Fitting a Helical Minibinder to a Hemerythrin Domain

A helical surface that sets nonpolar side chains among charged ones poses a double problem: a binder must cover the hydrocarbon without burying polar groups that then lack partners. The target here, a hemerythrin domain-containing protein from Rubrivivax sp., offered such a surface to an 86-residue minibinder. All structures and outcomes below were computed from models of the interface, and none was measured.

Target sequence: MAACHERMTRTLILLERIGAHVAAQGCDTQARDAAKDVLRYFTIAAPLHHQDEELHVFPRLREEGNGELADRLLTDHREMETLWAAIVPDLEAVRDGSLPNGTLADARERWQTFATLHRHHIDAEDHDAYPSASAATPDTALRVMGEEMAGRRRA

Starting binder: SHYSMRELWEMRKNLFLRKVKELGSESKMSPREKQLKRMFKVIDEEYDRVFPGDEEFRAFAEYWLNIYRDDPEARRIYELVMEYLA

In silico complex, binder last:
């Protein structure tokens, strides 16, 4: 199991909790700090993780004859980039305590779409992609997992 | 190493800013360039204490170079990052 996928899942749960918290309590210190954490993770760590997969995992899928899976996963990464660009203003507004009245419901819909895409994507990677890539080039898959753990520890 | 981690960070940011200026408008930035702008902003705000470990510093340099792979200046800066990490 990739440690980055556990961190990613926990960060998506935090995003959902921001929505519920702001609805009940507004953009207090707790909501602002949480928004900052989510912004940091999906702005920095998530894109680097995705690039590692595109460079080191997906080519192995193509070598194993799983090119359709590789294409799907690559498309997911592009969709995640598009969705994230739309979510950034939501979270910057929460971080800054300036979320416009009446906009939270639309923001939470965007956040839910983003989380759902990630959940399906992570499941396909954990269940199908990483096992297939490990079978083709075990050292490559172990290196990606090891680099994620080392980077997490150093950060 | 001749350059510090912060100097190497600034070199990459300065090249990015020049590339954006050459576009003439931020609206012409690709999705990857827009994401890179966000990365620079976040890391600048947090960098003093928390710049990622060696693997993340390397991964960011690869991300950045992949956007500017045909620019000899970008390749030279990338090589300096790799020397720093060696």
């Amino acid at each position: 199991m990739a440690a980055c996928h556990e961190r990613m899942t926990r960060t998506l749960i935090l995003l959902e909790r921001i929505g519920a918290h702001v609805a009940a309590q507004g953009c207090d210190t707790q909501a602002r700090d949480a928004a900052k954490d989510v912004l940091r993770y999906f702005t920095i760590a998530a894109p680097l993780h995705h690039q590692d997969e595109e460079l080191h995992v997906f080519p192995r899928l193509r070598e194993e004859g799983n090119g359709e899976l590789a294409d799907r996963l690559l498309t997911d990464h592009r969709e995640m980039e598009t969705l994230w660009a739309a979510i950034v203003p939501d979270l910057e507004a929460v971080r800054d305590g300036s979320l416009p009245n009446g906009t939270l419901a639309d923001a939470r819909e965007r956040w839910q779409t983003f989380a759902t895409l990630h959940r399906h994507h992570i499941d396909a990677e954990d269940h199908d992609a990483y096992p297939s890539a490990s079978a083709a080039t075990p050292d490559t898959a172990l290196r990606v997992m090891g680099e994620e753990m080392a980077g997490r520890r150093r950060a | 190493s001749h350059y510090s981690m912060r100097e190497l960070w600034e070199m990459r940011k300065n090249l990015f800013l020049r590339k954006v200026k050459e576009l003439g408008s931020e609206s012409k930035m690709s999705p990857r360039e827009k994401q890179l702008k966000r990365m620079f902003k976040v890391i600048d705000e947090e960098y003093d204490r928390v710049f990622p470990g060696d693997e993340e510093f390397r991964a960011f340099a690869e991300y950045w170079l992949n956007i500017y792979r045909d620019d000899p200046e970008a390749r030279r800066i990338y090589e300096l990052v790799m020397e720093y990490l060696a």

The binder's second and third helices faced a strip formed by the target's Thr43, Ile44, Pro47 and Leu48, with charged residues nearby. Each design was made by editing the best so far, called the incumbent, and was compared with it.

The first design was Gly53Glu/Tyr63Asn. Gly53 lay in a loop with no lasting target contact, while Tyr63, on the third helix, covered the target's Pro47, Leu48 and Gln51. The variant was predicted to bind less avidly than the incumbent. Asn63 hydrogen-bonded to Gln51 but no longer reached Pro47, and the binder moved, losing a hydrogen bond to the target's Thr43. A small amide may have been a poor substitute for a broad ring, although the loop edit could also have contributed.

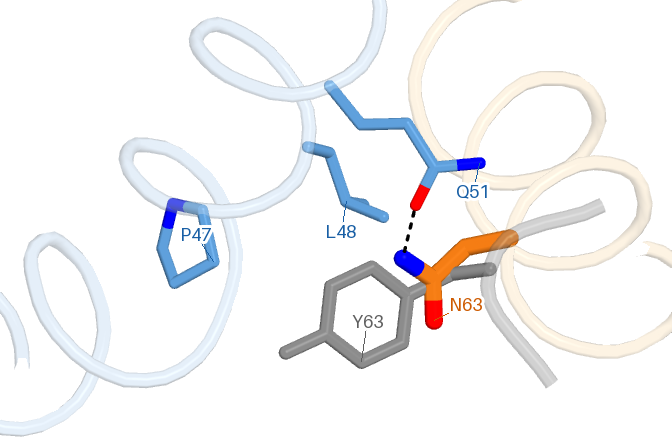
Tyr63Asn beside the target's Pro47, Leu48 and Gln51, with the old side chain gray, the new one orange and target residues blue. Throughout, dashed lines are the polar contacts of just the one model drawn; a bond that most other predictions lack is treated as absent in the text.

In Arg38Ile/Gly53Met/Phe60Val, the original Arg38 of the second helix rested on the target's Ala85 and Val88, and Phe60 grazed its Leu48. Binding was expected to decrease. Ile38 exchanged Val88 for Trp84, and the repositioned binder lost contacts from its Met39 to Leu48 and its Val42 to Ile44. Poorer coverage of the strip was a plausible cause, though no single edit could be blamed.

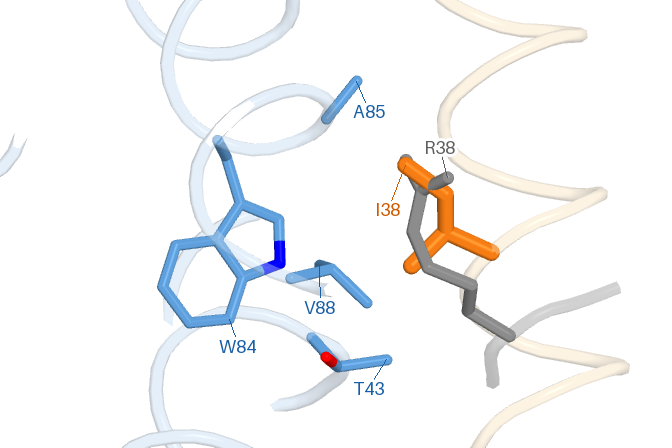
Arg38Ile near the target's Thr43, Trp84, Ala85 and Val88.

Next came Val42Ala/Glu55Asp/Ala59Leu. Val42, on the second helix, lay against the target's Arg40, Thr43 and Ile44; on the third, Glu55 brushed its Arg154 and Ala59 met its Leu48. These edits produced much weaker predicted binding. Leu59 still met Leu48, but Ala42 retained only Ile44, and the binder settled differently. Shrinking a central side chain probably left the interface underfilled, though that edit was not tested alone.

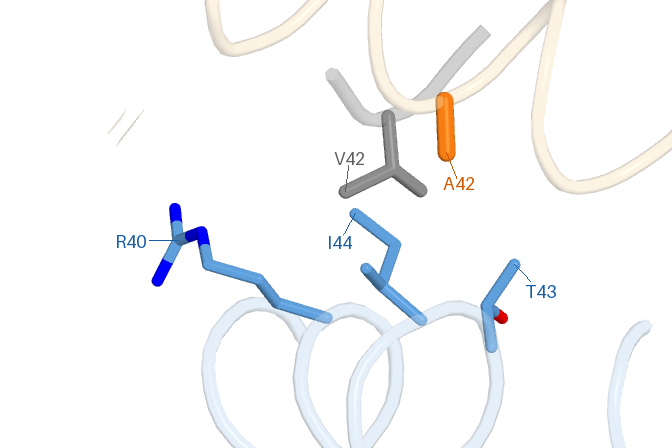
Val42Ala with the target's Arg40, Thr43 and Ile44.

Gln35Arg/Tyr63Phe altered both contact helices. Gln35 had hydrogen-bonded to the backbone of the target's Thr43 and leaned on Pro47, which Tyr63 also touched. The computed verdict was greatly weakened binding. The variant could not be placed reliably on the target, so its contacts were unknown. A long, charged arginine might not have fitted, or the tyrosine hydroxyl might have mattered.

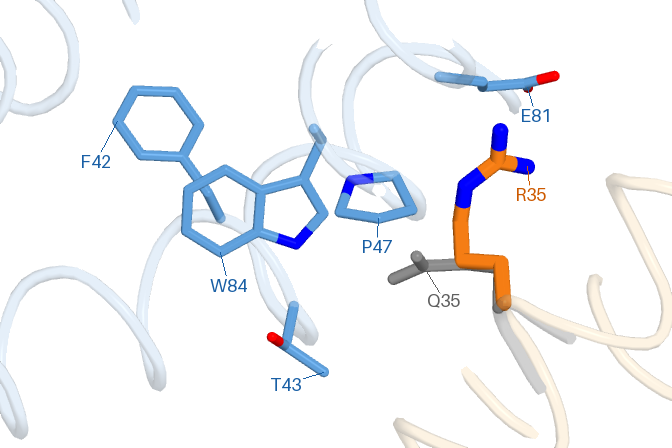
Gln35Arg, superimposed on the incumbent's pose, among the target's Phe42, Thr43, Pro47, Glu81 and Trp84.

Trp9Phe/Gln35Asn paired an edit to the same glutamine with one in the first helix, where Trp9 made no lasting target contact. This variant was predicted to be the stronger binder and became the incumbent. Asn35 kept the hydrogen bond to the target's Thr43 backbone while giving up Pro47. The shorter amide may have held that bond with less freedom to lose, but an indirect effect of Phe9 could not be excluded.

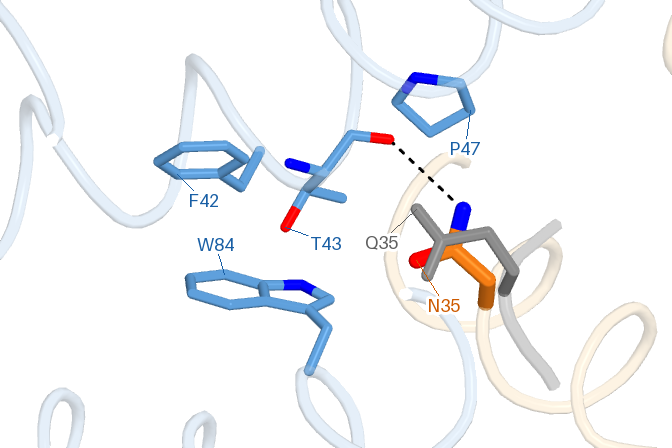
Gln35Asn among the target's Phe42, Thr43, Pro47 and Trp84.

Glu46Asp shortened a second-helix acid that formed a salt bridge with the target's Arg40. The variant was judged likely to bind about as well as the incumbent, which stayed in place. Asp46 preserved the bridge, presumably because the flexible arginine could reach either carboxylate.

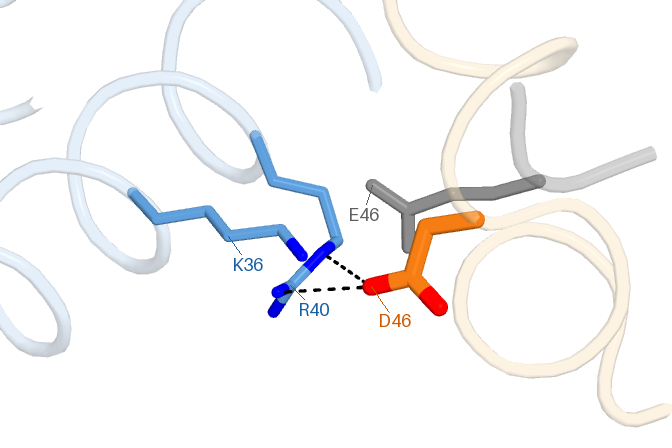
Glu46Asp beside the target's Lys36 and Arg40.

Glu62Arg reversed the charge of a third-helix residue that only skimmed the target's Gln51. Binding was expected to fall sharply. Arg62 came near the target's Asp52 without forming a salt bridge, the binder shifted, and its Tyr63 lost hold of Pro47. The arginine appeared to disturb neighboring packing and offer little in return.

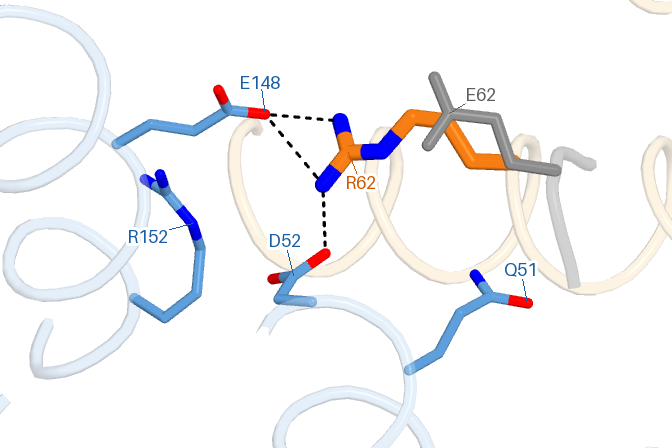
Glu62Arg with the target's Gln51, Asp52, Glu148 and Arg152.

Arg38Leu/Met39Trp changed adjacent residues of the second helix. Arg38 touched the target's Val88, and Met39 lay over its Thr43, Ile44 and Pro47. The result was far weaker modelled binding. Leu38 still touched Val88, and Trp39 traded Pro47 for Leu48. These contacts did not explain the size of the loss; the rigid indole may have been too bulky, or the arginine may have been missed.

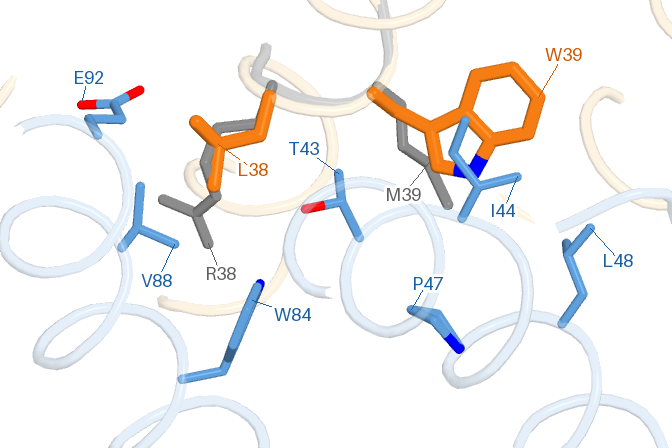
Arg38Leu and Met39Trp against the target's Thr43, Ile44, Pro47, Leu48, Trp84, Val88 and Glu92.

Arg32Ser/Glu62Arg combined the earlier charge reversal with an edit on the second helix, where Arg32 formed a salt bridge with the target's Glu81, close to its Arg78. The prediction was for severely weakened binding. No dependable arrangement of the complex emerged. Serine could not have preserved the bridge, but Glu62Arg had been damaging alone, so the cost of losing Arg32 remained uncertain.

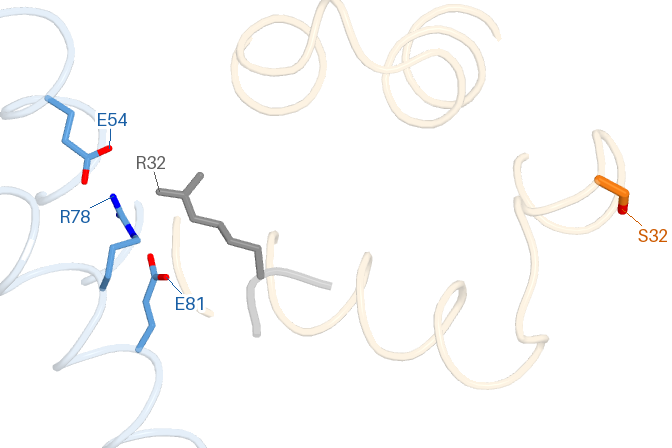
Arg32Ser, overlaid on the incumbent's pose, near the target's Glu54, Arg78 and Glu81.

Met39Gln replaced the methionine over the target's Thr43, Ile44 and Pro47 with a polar residue of similar length. In the models it was the stronger binder, and it was carried forward. Gln39 gave up Pro47, stayed against Thr43 and Ile44, and added a hydrogen bond to the Thr43 backbone. Because this edit stood alone, the gain belonged to it. Glutamine probably suited the position because its methylenes could pack while its amide found a polar partner, a bond that neither methionine nor tryptophan had made.

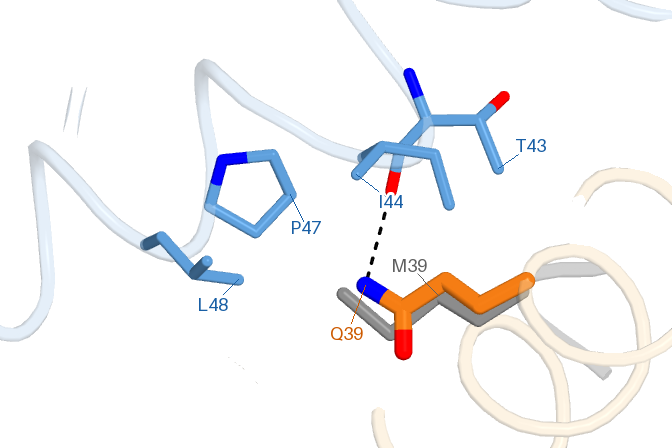
Met39Gln with the target's Thr43, Ile44, Pro47 and Leu48.

In Met5Lys/Arg49Glu, the first-helix Met5 had no persistent target contact, while Arg49 of the second helix lay against the target's Arg40 despite their like charges. The variant was predicted to bind much less avidly. Glu49 did form a salt bridge with Arg40, so the contacts offered no explanation. Either edit might have unsettled the binder itself, and an added ion pair was evidently no guarantee of a gain.

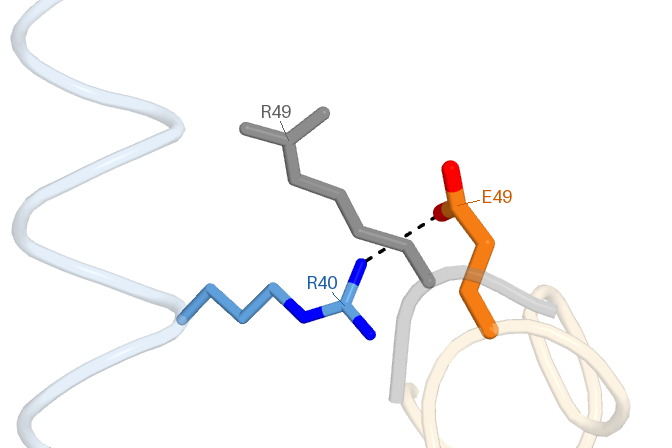
Arg49Glu beside the target's Arg40.

Arg12Met/Val42Ile/Tyr47Phe followed. In the incumbent, Val42 touched only the target's Ile44, and neither Arg12 in the first helix nor Tyr47 in the second held a target contact. Binding was expected to increase, and all three edits were kept. Ile42 reached the target's Arg40 and Thr43 as well as Ile44. Its extra carbon plausibly filled space, consistent with the poor showing of the alanine design, although Met12 and Phe47 could have helped through the binder's fold.

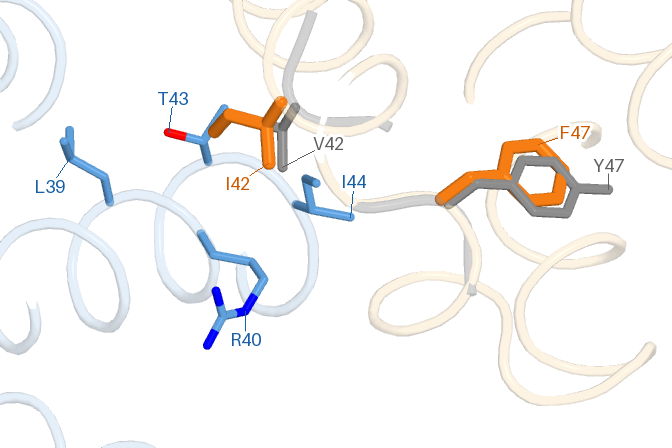
Val42Ile and Tyr47Phe with the target's Leu39, Arg40, Thr43 and Ile44.

Ala59Gln lengthened a third-helix residue that by then only grazed the target's Leu48. It left predicted binding essentially unaltered and was not retained. Gln59 rested on Leu48 and hydrogen-bonded to the target's Asp52. That bond may simply have repaid the cost of stripping water from the side chains and restraining them.

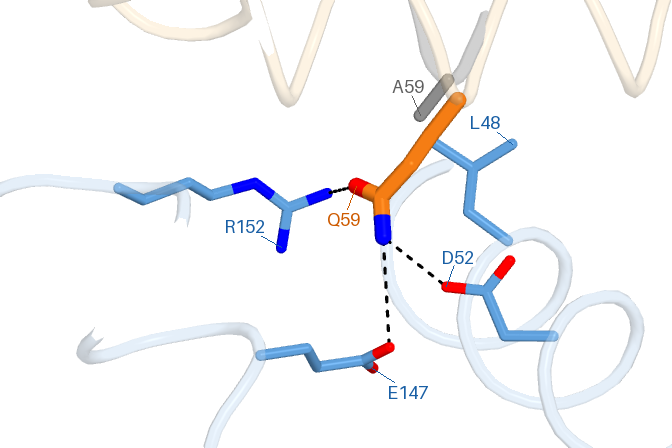
Ala59Gln near the target's Leu48, Asp52, Glu147 and Arg152.

Glu46Arg/Glu56His/Phe60Trp replaced the acid paired with the target's Arg40, along with Glu56, which held no contact, and Phe60, which skimmed the target's Leu48. The computed verdict was little change, and the incumbent stood. Arg46 lay against Arg40, like charge beside like, while the binder's Arg49 withdrew from it. The salt bridge thus seemed dispensable, unless the other edits had compensated.

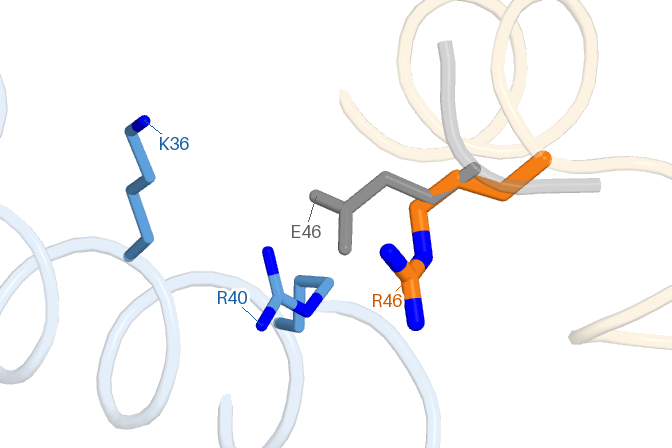
Glu46Arg beside the target's Lys36 and Arg40.

Glu62Pro removed an acid that now sat close to the target's Asp52. The variant was predicted to be neither stronger nor weaker, and was set aside. Pro62 made only glancing contact with the target's Gln51. Any relief from repulsion was apparently small, or was offset by placing proline in a helix.

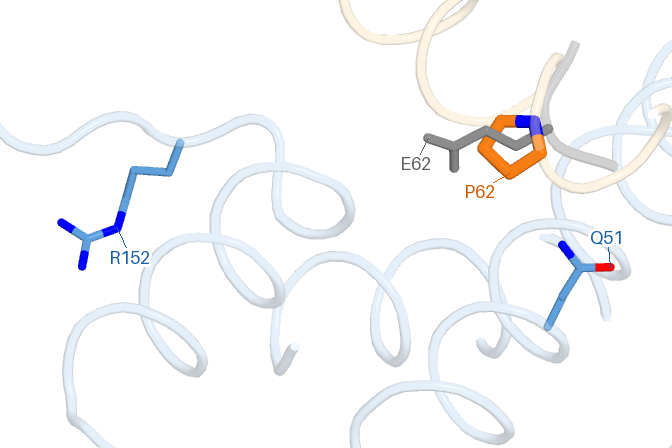
Glu62Pro near the target's Gln51 and Arg152.

The best design overall carried Trp9Phe/Arg12Met/Gln35Asn/Met39Gln/Val42Ile/Tyr47Phe. It was predicted to bind far better than the starting binder, and its interface was modelled with confidence.

Final binder: SHYSMRELFEMMKNLFLRKVKELGSESKMSPREKNLKRQFKIIDEEFDRVFPGDEEFRAFAEYWLNIYRDDPEARRIYELVMEYLA

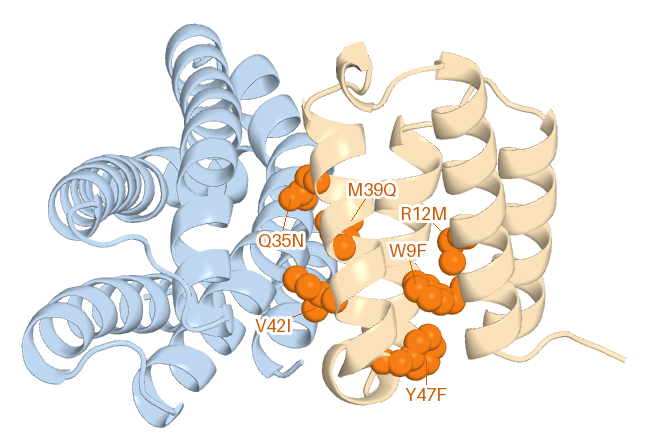
The final complex, with the target pale blue, the binder pale orange and side chains that differ from the start as orange spheres.

For this target, the predictions favored close packing around its Thr43 and Ile44, combined with hydrogen bonds to the Thr43 backbone. On the binder, that meant neutral amides at positions 35 and 39, with Gln39 the best supported, and an aliphatic residue the size of isoleucine at 42, assisted by Ile43 and Val50. The favored design also kept Tyr63 across the target's Pro47, Leu48 and Gln51, Arg38 on its Val88, and Arg32 paired with its Glu54 and Glu81, though none of these was tested alone.

The predictions argued most directly against arginine at binder position 62 and, from combined edits, against arginine at 35, tryptophan at 39, alanine at 42 and glutamate at 49. Positions 46 and 59 tolerated some changes without gaining from them. Side chains that fitted the central strip and satisfied the target's backbone fared better in the models than attempts to complement the charges around it.